The target is tubulin-specific chaperone A from Physcomitrium patens.

Target sequence: MVKIDLKFLQKIMNQILMLLQEKREAAKTQAMRDNNADPYDIKQQVNVLSESQMMIPDCRRRLESALDALRDAVAEAEDDEVCKGGEELSAAQALIAEVEPMFKCE

Starting minibinder sequence: SPPSLEEVEQLLINETRSQQAQLDLLDQLAGIFSPDQILELRAAIRKARMAKFDAIDEASDEDIPAILEEGNKRIKEIIDEFLEKYAAQQ

Here is the predicted structure of the unmutated complex.
Amino acid sequence: MVKIDLKFLQKIMNQILMLLQEKREAAKTQAMRDNNADPYDIKQQVNVLSESQMMIPDCRRRLESALDALRDAVAEAEDDEVCKGGEELSAAQALIAEVEPMFKCE
Amino acid sequence: SPPSLEEVEQLLINETRSQQAQLDLLDQLAGIFSPDQILELRAAIRKARMAKFDAIDEASDEDIPAILEEGNKRIKEIIDEFLEKYAAQQ
């Protein structure tokens, strides 16, 4: 049975949060460089940026595992005449399509 | 018992607001405290977030609202402790 649940949506939000934090720290670091801030202060901000990156792989792994489980459930539901065409299956297919770009190399 | 769809939506709204508030507060504190102090705070929050995420992964659906509330409460406590430790020194 296909089910989009709070745990899965939480993992999406967690990954977005970690990426947003990293993006904010990267922008701060770049602004300091653009303004020729003291090299010691830039080095310390680079350490803050590095810290912001630490949870990204873990949150990605949790989301990837949940996404794989959802893909398996969708595949089973697509072969089940009772579930085929249902609202939950359509929502799961759309969500997979929205999340998959987060895992592609670019 | 597992939450209804409406309850799930409300929990996600509340959690998103909590996470955004945490981010905004960290940005504000970074304008006040040194990077070394912010690194200490961020490391403590990171450990609390890991514990929160582990608890969510292991929980039944009916326990998730309490885990979210306790996890966010712990993060607030960490921030309050940080402020007590360092705000008197500013």
């Amino acid at each position: 049975m296909v089910k989009i649940d709070l745990k899965f949506l939480q993992k999406i939000m967690n990954q977005i949060l970690m990426l947003l934090q990293e993006k904010r720290e990267a922008a701060k670091t770049q602004a300091m460089r653009d303004n020729n801030a003291d090299p010691y202060d830039i080095k310390q901000q680079v350490n803050v940026l590095s810290e912001s990156q630490m949870m990204i792989p873990d949150c990605r792994r949790r989301l990837e595992s949940a996404l794989d489980a959802l893909r398996d459930a969708v595949a089973e539901a697509e072969d089940d005449e009772v579930c085929k065409g249902g609202e939950e299956l359509s929502a799961a297919q759309a969500l997979i399509a929205e999340v998959e770009p987060m895992f592609k190399c670019e | 018992s597992p939450p209804s769809l409406e309850e799930v939506e409300q929990l996600l709204i509340n959690e998103t607001r909590s996470q955004q508030a945490q981010l905004d507060l960290l940005d504000q504190l970074a304008g006040i405290f040194s990077p070394d102090q912010i690194l200490e705070l961020r490391a403590a929050i990171r450990k609390a977030r890991m514990a929160k995420f582990d608890a969510i992964d292991e929980a039944s659906d009916e326990d998730i609202p309490a885990i979210l509330e306790e996890g966010n409460k712990r993060i607030k406590e960490i921030i309050d402790e940080f402020l007590e430790k360092y705000a008197a020194q500013q």

All structures, and all gains, losses and neutral effects, are computational estimates rather than measurements.

The first variant, P2G/L39M, alters binder loop residue Pro2, which has no steady target contact, and helix 2 residue Leu39, which lies against target Asn47, Val48 and Glu51. With these substitutions, predicted binding holds about steady, and the starting sequence remains the working design. Met39 keeps the same partners, suggesting that either nonpolar side chain fits.

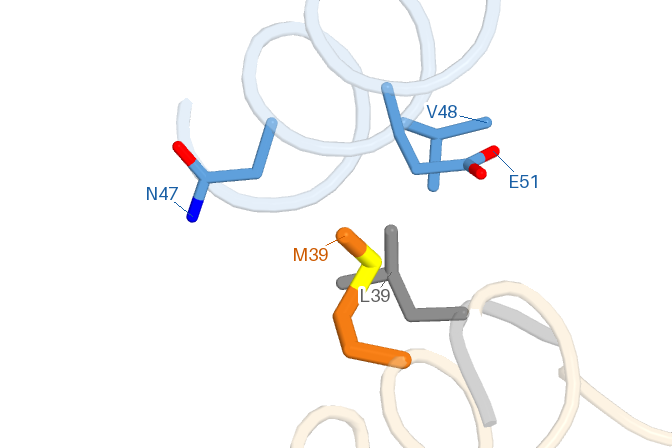
L39M beside target Asn47, Val48 and Glu51, with the old side chain gray, the new one orange and target residues blue. In every panel, a dashed line is a polar contact in that particular model; only those that persist from model to model count as bonds in the text.

E15A/L26Q changes binder helix 1, where Glu15 hydrogen-bonds to target Gln10 and contacts Met13, while Leu26 grazes target Gln21. The pair seems to diminish predicted affinity sharply. No reliable complex emerges; alanine cannot supply the side-chain hydrogen bond, but either substitution could be responsible.

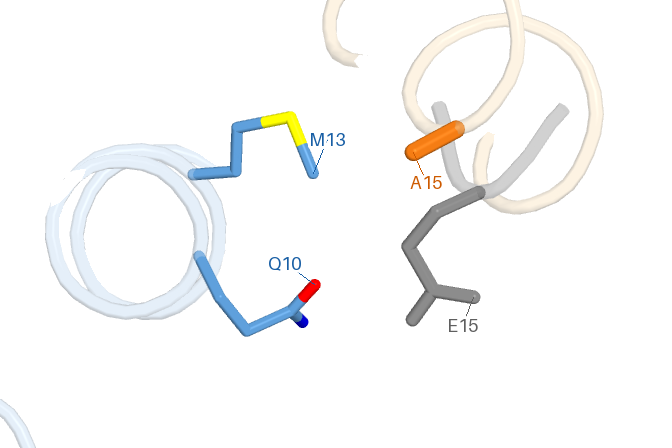
E15A overlaid on the earlier pose, with target Gln10 and Met13.

Q19V/L23R also alters helix 1. Binder Gln19 hydrogen-bonds to target Asn14 and touches Leu17, and binder Leu23 nestles among target Leu17, Leu20, Gln21 and Arg24. There is reason to expect much weaker binding. The binder's placement is uncertain, though the new arginine might repel target Arg24, and valine lacks glutamine's amide.

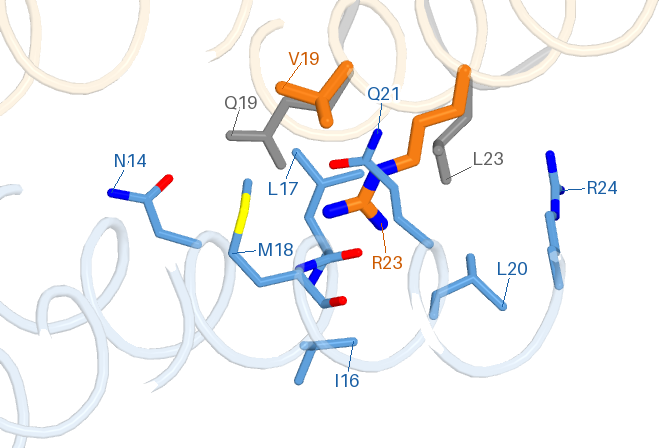
Q19V/L23R overlaid on the earlier pose, with target residues including Asn14, Leu17, Gln21 and Arg24.

A30G/D57S replaces binder Ala30 in helix 1, which brushes target Lys28, and Asp57 in helix 2, which forms salt bridges with target Lys11 and Arg62 and a backbone hydrogen bond to Lys7. Modelling suggests far poorer binding. No dependable structure results, but lost charge pairing and helix destabilization by glycine are both plausible causes.

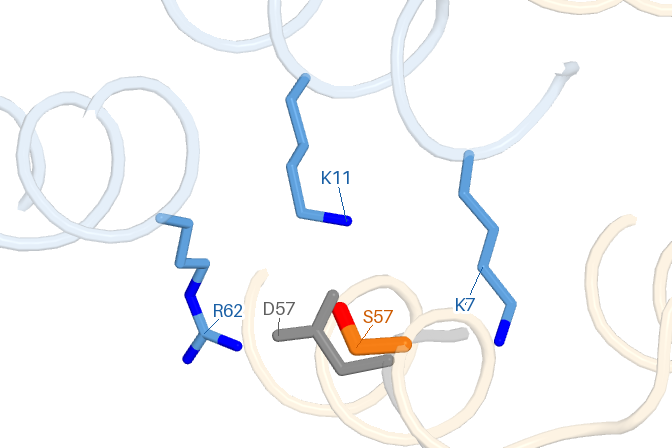
D57S overlaid on the earlier pose, with target Lys7, Lys11 and Arg62.

T16I/D54F affects binder Thr16 in helix 1, in marginal contact with target Met13, and Asp54 in helix 2, salt-bridged to target Arg62. Under this variant, interaction is predicted to be strongly disfavored. The new contacts cannot be assigned, although leaving Arg62 with one less acidic partner may contribute.

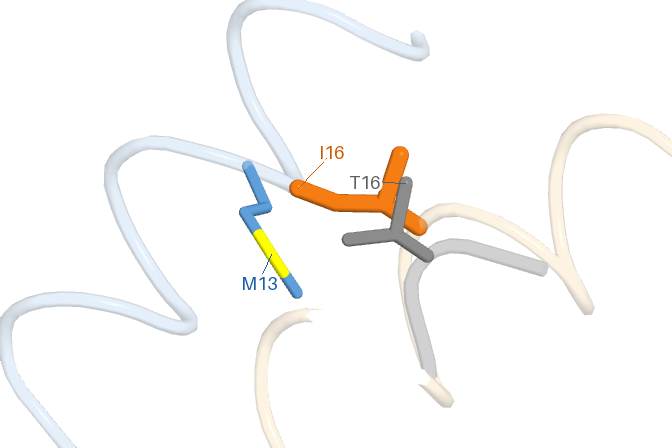
T16I overlaid on the earlier pose, with target Met13.

I45V shortens a residue of binder helix 2 that has no persistent target contact. With this substitution, looser binding is expected. Val45 also stays off the target, but binder Arg42 loses its salt bridge to target Glu51 and its contact with Ser52, possibly through altered packing within the binder.

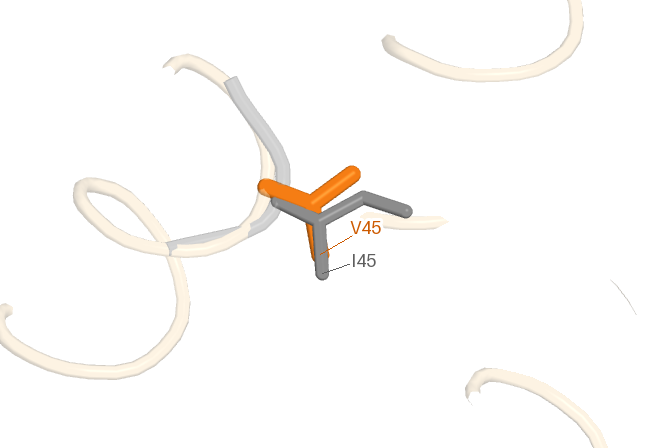
I45V, with no target residue near enough to draw.

L23I/R46A changes binder Leu23, which meets target Leu17, Leu20, Gln21 and Arg24, and helix 2 residue Arg46, which pairs with target Glu51 and lies along Met54 and Met55. The combination appears to reduce computed affinity greatly. The binding geometry is unresolved; isoleucine's different branching, the removal of arginine's charge and reach, or both may matter.

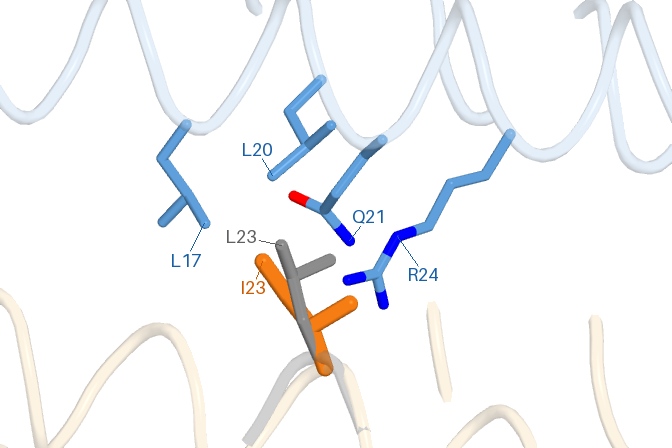
L23I overlaid on the earlier pose, with target Leu17, Leu20, Gln21 and Arg24.

P3L replaces a binder loop proline that lacks a stable target contact. Binding is expected to be neither appreciably stronger nor weaker, and the substitution is not kept. Leu3 finds no lasting partner either, which may explain the result, although binder Thr16 gains contact with target Met13.

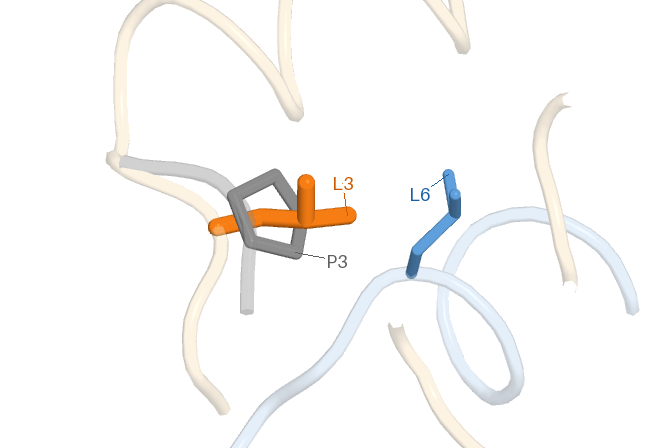
P3L with target Leu6.

A59Q enlarges a residue in the loop after binder helix 2, whose backbone hydrogen-bonds to target Lys7. The calculations suggest much poorer binding. They yield no trustworthy arrangement, and the original contact does not explain the drop, since glutamine has the same backbone groups.

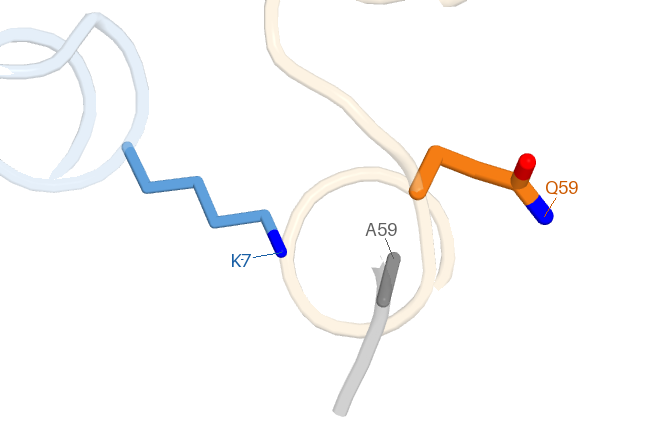
A59Q with target Lys7.

Q20E/R49Q alters binder Gln20 in helix 1, which skims target Leu20 and Arg24, and Arg49 in helix 2, which rests on target Met18 and Met55 and hydrogen-bonds to Gln21. Interaction is predicted to be disfavored. Glu20 only grazes target Leu17, and Gln49 retains just Met55, perhaps because it is too short to span the site.

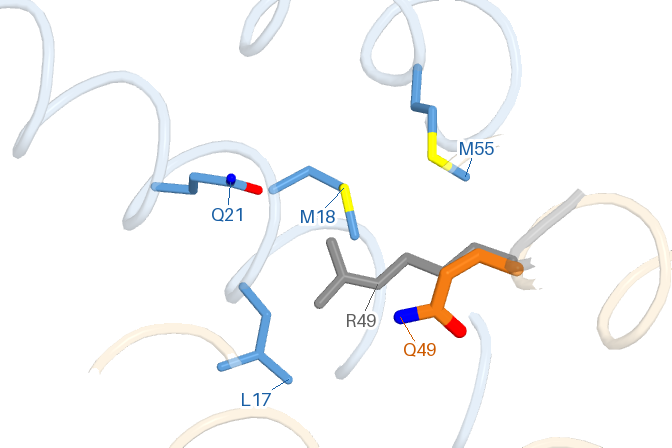
R49Q with target Leu17, Met18, Gln21 and Met55.

A43N/M50Y changes binder helix 2, where Ala43 lightly touches target Glu51 and Met50 sits against target Met55 and Asp58. Introducing both gives far looser predicted binding. The complex cannot be placed reliably; a rigid ring may fit less well than flexible methionine, or asparagine may weaken the helix.

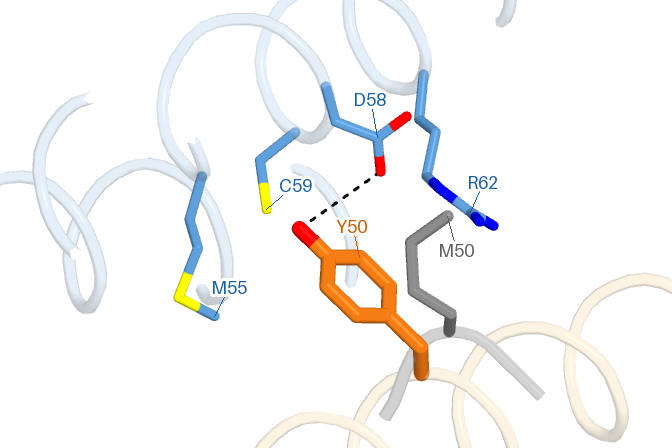
M50Y with target Met55, Asp58, Cys59 and Arg62.

R49Y/F53N replaces binder Arg49, the partner of target Met18, Gln21 and Met55, and its helix 2 neighbor Phe53, which covers target Asn14, Met55, Cys59 and Arg62. This seems to diminish modelled affinity severely. Tyr49 keeps both methionines but hydrogen-bonds to the backbone of target Asn14 instead of Gln21. Asn53 bonds to Asn14 and touches Arg62 but loses Met55 and Cys59. The new polar contacts may not repay the lost aromatic packing, though neither substitution is isolated.

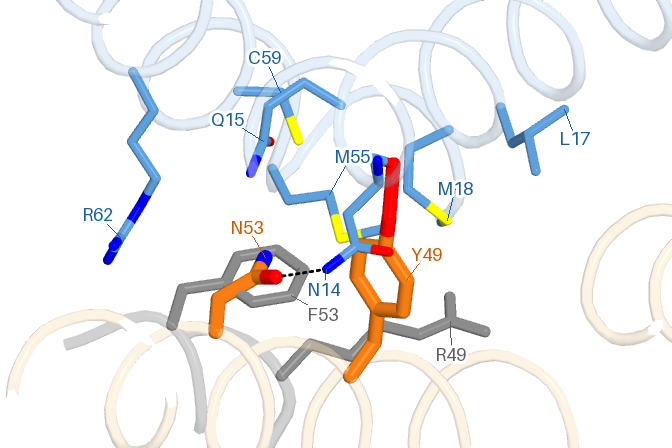
R49Y/F53N with target residues including Asn14, Met18, Met55, Cys59 and Arg62.

D57F changes only binder Asp57, which engages target Lys7, Lys11 and Arg62. There is reason to expect far weaker binding. No credible pose is obtained, but this basic patch probably prefers an acid, consistent with the earlier variant containing D57S.

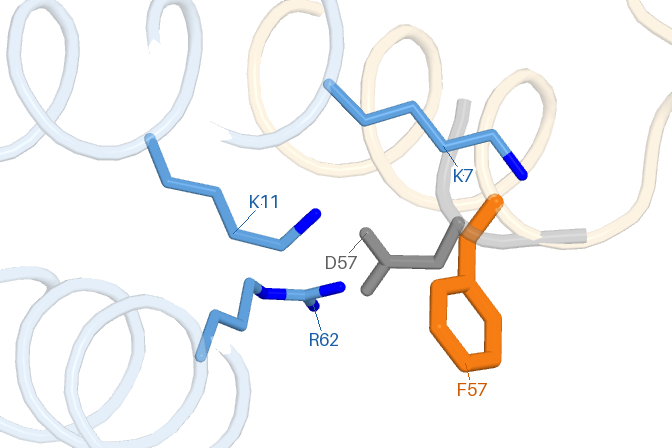
D57F overlaid on the earlier pose, with target Lys7, Lys11 and Arg62.

L12N places a polar side chain in binder helix 1, where Leu12 contacts target Leu6 and Leu9. Modelling suggests better binding, and this variant becomes the working design. Asn12 lies against target Met13, and binder Leu5 gains target Leu6, Glu87 and Glu88, while binder Leu11, Glu15 and Gln19 give up contacts. The benefit may come from a resettling of this end of the helix.

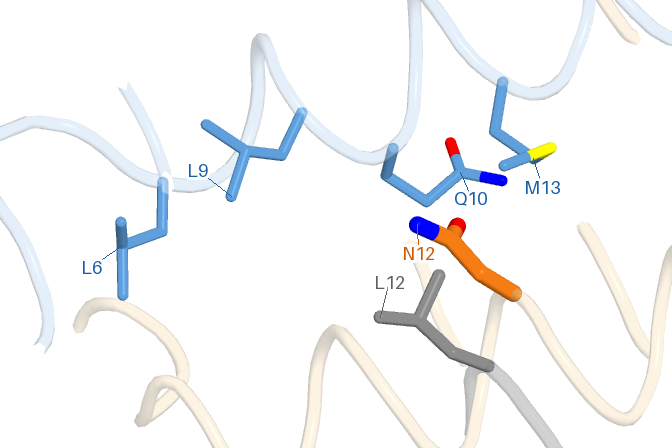
L12N with target Leu6, Leu9, Gln10 and Met13.

S4M/I64M alters binder loop residue Ser4, which brushes target Leu6, and Ile64 in helix 3, now against target Lys7 and Gln10. Relative to the new working design, interaction is predicted to be disfavored. Met4 has no steady partner, and Met64 keeps those of isoleucine. Binder Asn12 gains a hydrogen bond to target Gln10, but losing the salt bridge from binder Asp61 to target Lys7, and the contact of binder Leu5 with target Leu6, may outweigh it.

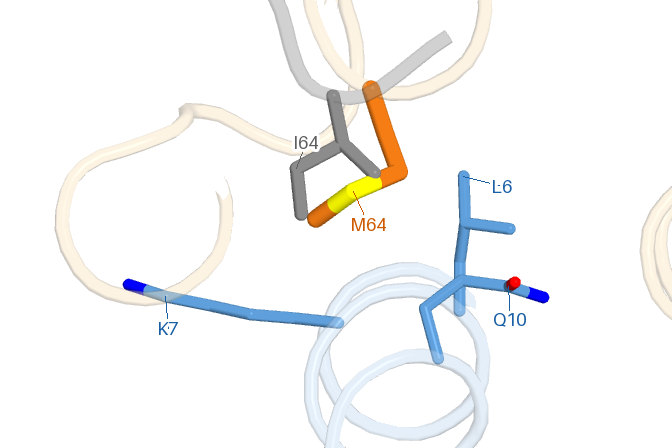
I64M with target Leu6, Lys7 and Gln10.

L23I is next made alone, with binder Leu23 now resting on target Gln21 and Arg24. It appears to lower computed affinity sharply. Ile23 keeps only Gln21, and binder Asp24 and Asp27 lose salt bridges to target Arg24 and Lys28, respectively. Branching close to the backbone probably disturbs this charged region, which could also account for the L23I/R46A result.

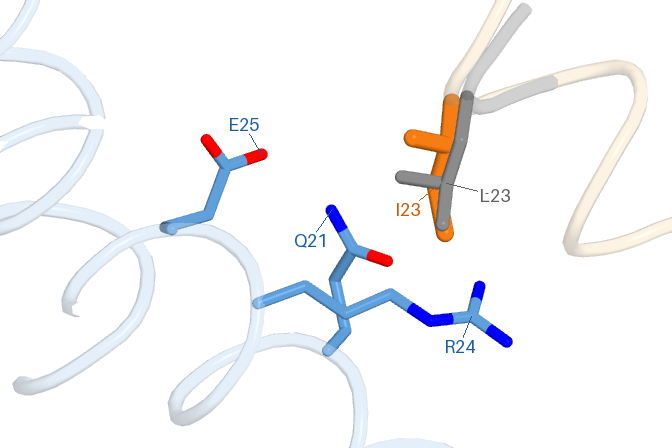
L23I with target Gln21, Arg24 and Glu25.

P3L/E15Q changes binder Pro3, now grazing target Leu6, and binder Glu15, now only loosely touching target Gln10, Asn14 and Leu17. Stronger binding is expected, and both substitutions enter the working design. Leu3 settles against target Lys7, while Gln15 remains in light contact with Gln10 and Leu17. Added packing or removal of an unpaired charge could help; P3L alone was neutral, but before L12N, so the credit cannot be divided.

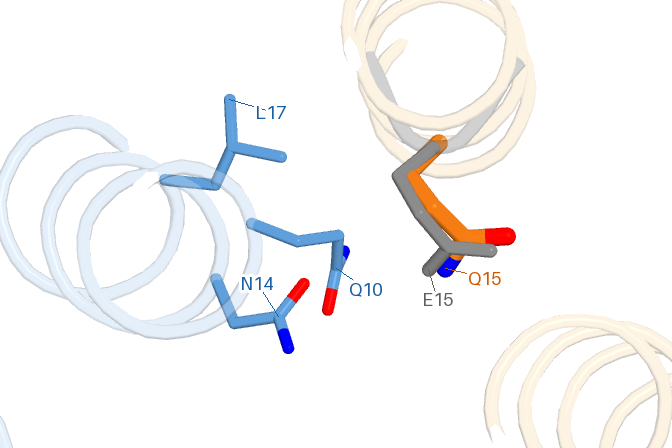
E15Q with target Gln10, Asn14 and Leu17.

I56N replaces an isoleucine of binder helix 2 that leans on target Lys11. The calculations suggest essentially unchanged binding, and the working design is retained. Asn56 hydrogen-bonds to target Gln10 and Asn14, which may roughly offset the lost packing.

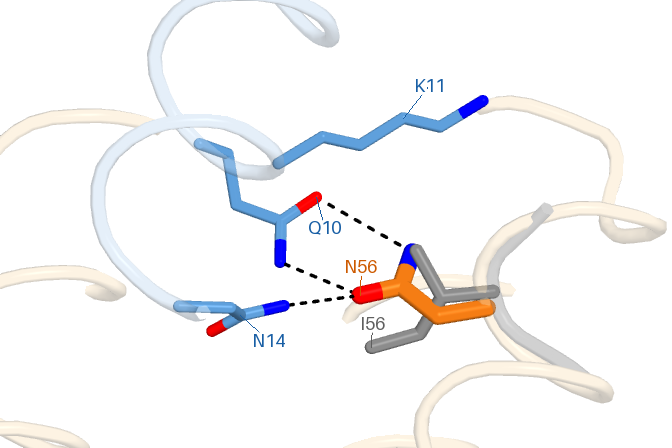
I56N with target Gln10, Lys11 and Asn14.

The best design overall carries P3L/L12N/E15Q, has a confidently modelled interface and is predicted to bind better than the starting design.

Final sequence: SPLSLEEVEQLNINQTRSQQAQLDLLDQLAGIFSPDQILELRAAIRKARMAKFDAIDEASDEDIPAILEEGNKRIKEIIDEFLEKYAAQQ

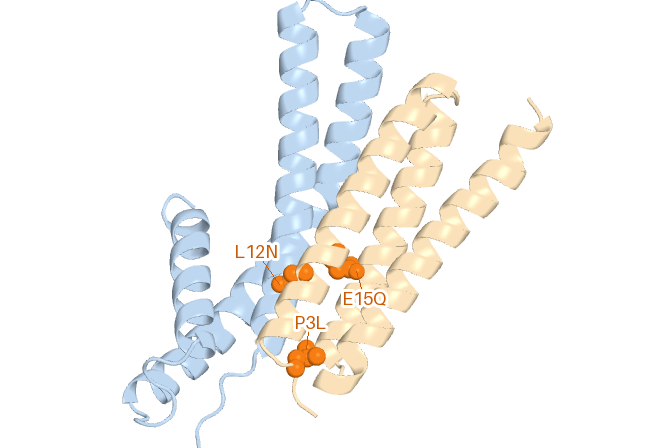
The final complex, with the target pale blue, the binder pale orange and side chains that differ from the start as orange spheres.

For this target, the predictions favor a binder that combines fitted nonpolar packing with complementary charges. On binder helix 1, the clearest preference is for leucine at position 23, with acidic Asp24 and Asp27 facing target Arg24 and Lys28. On helix 2, position 57 favors an acid near target Arg62. Paired substitutions suggest, less directly, keeping acidic Asp54, aromatic Phe53, flexible Met50 and the long, basic Arg46 and Arg49 around the target's methionine-rich surface.

Near the binder's amino terminus, the predictions favor small, polar Asn12, along with Leu3 and neutral Gln15 in combination. Binder position 39 tolerates methionine, and position 56 tolerates asparagine. The changes to avoid are isoleucine at 23, loss of the acid at 57, glutamine in place of the small Ala59, and shortening of Ile45, which appears to matter even without a steady target contact.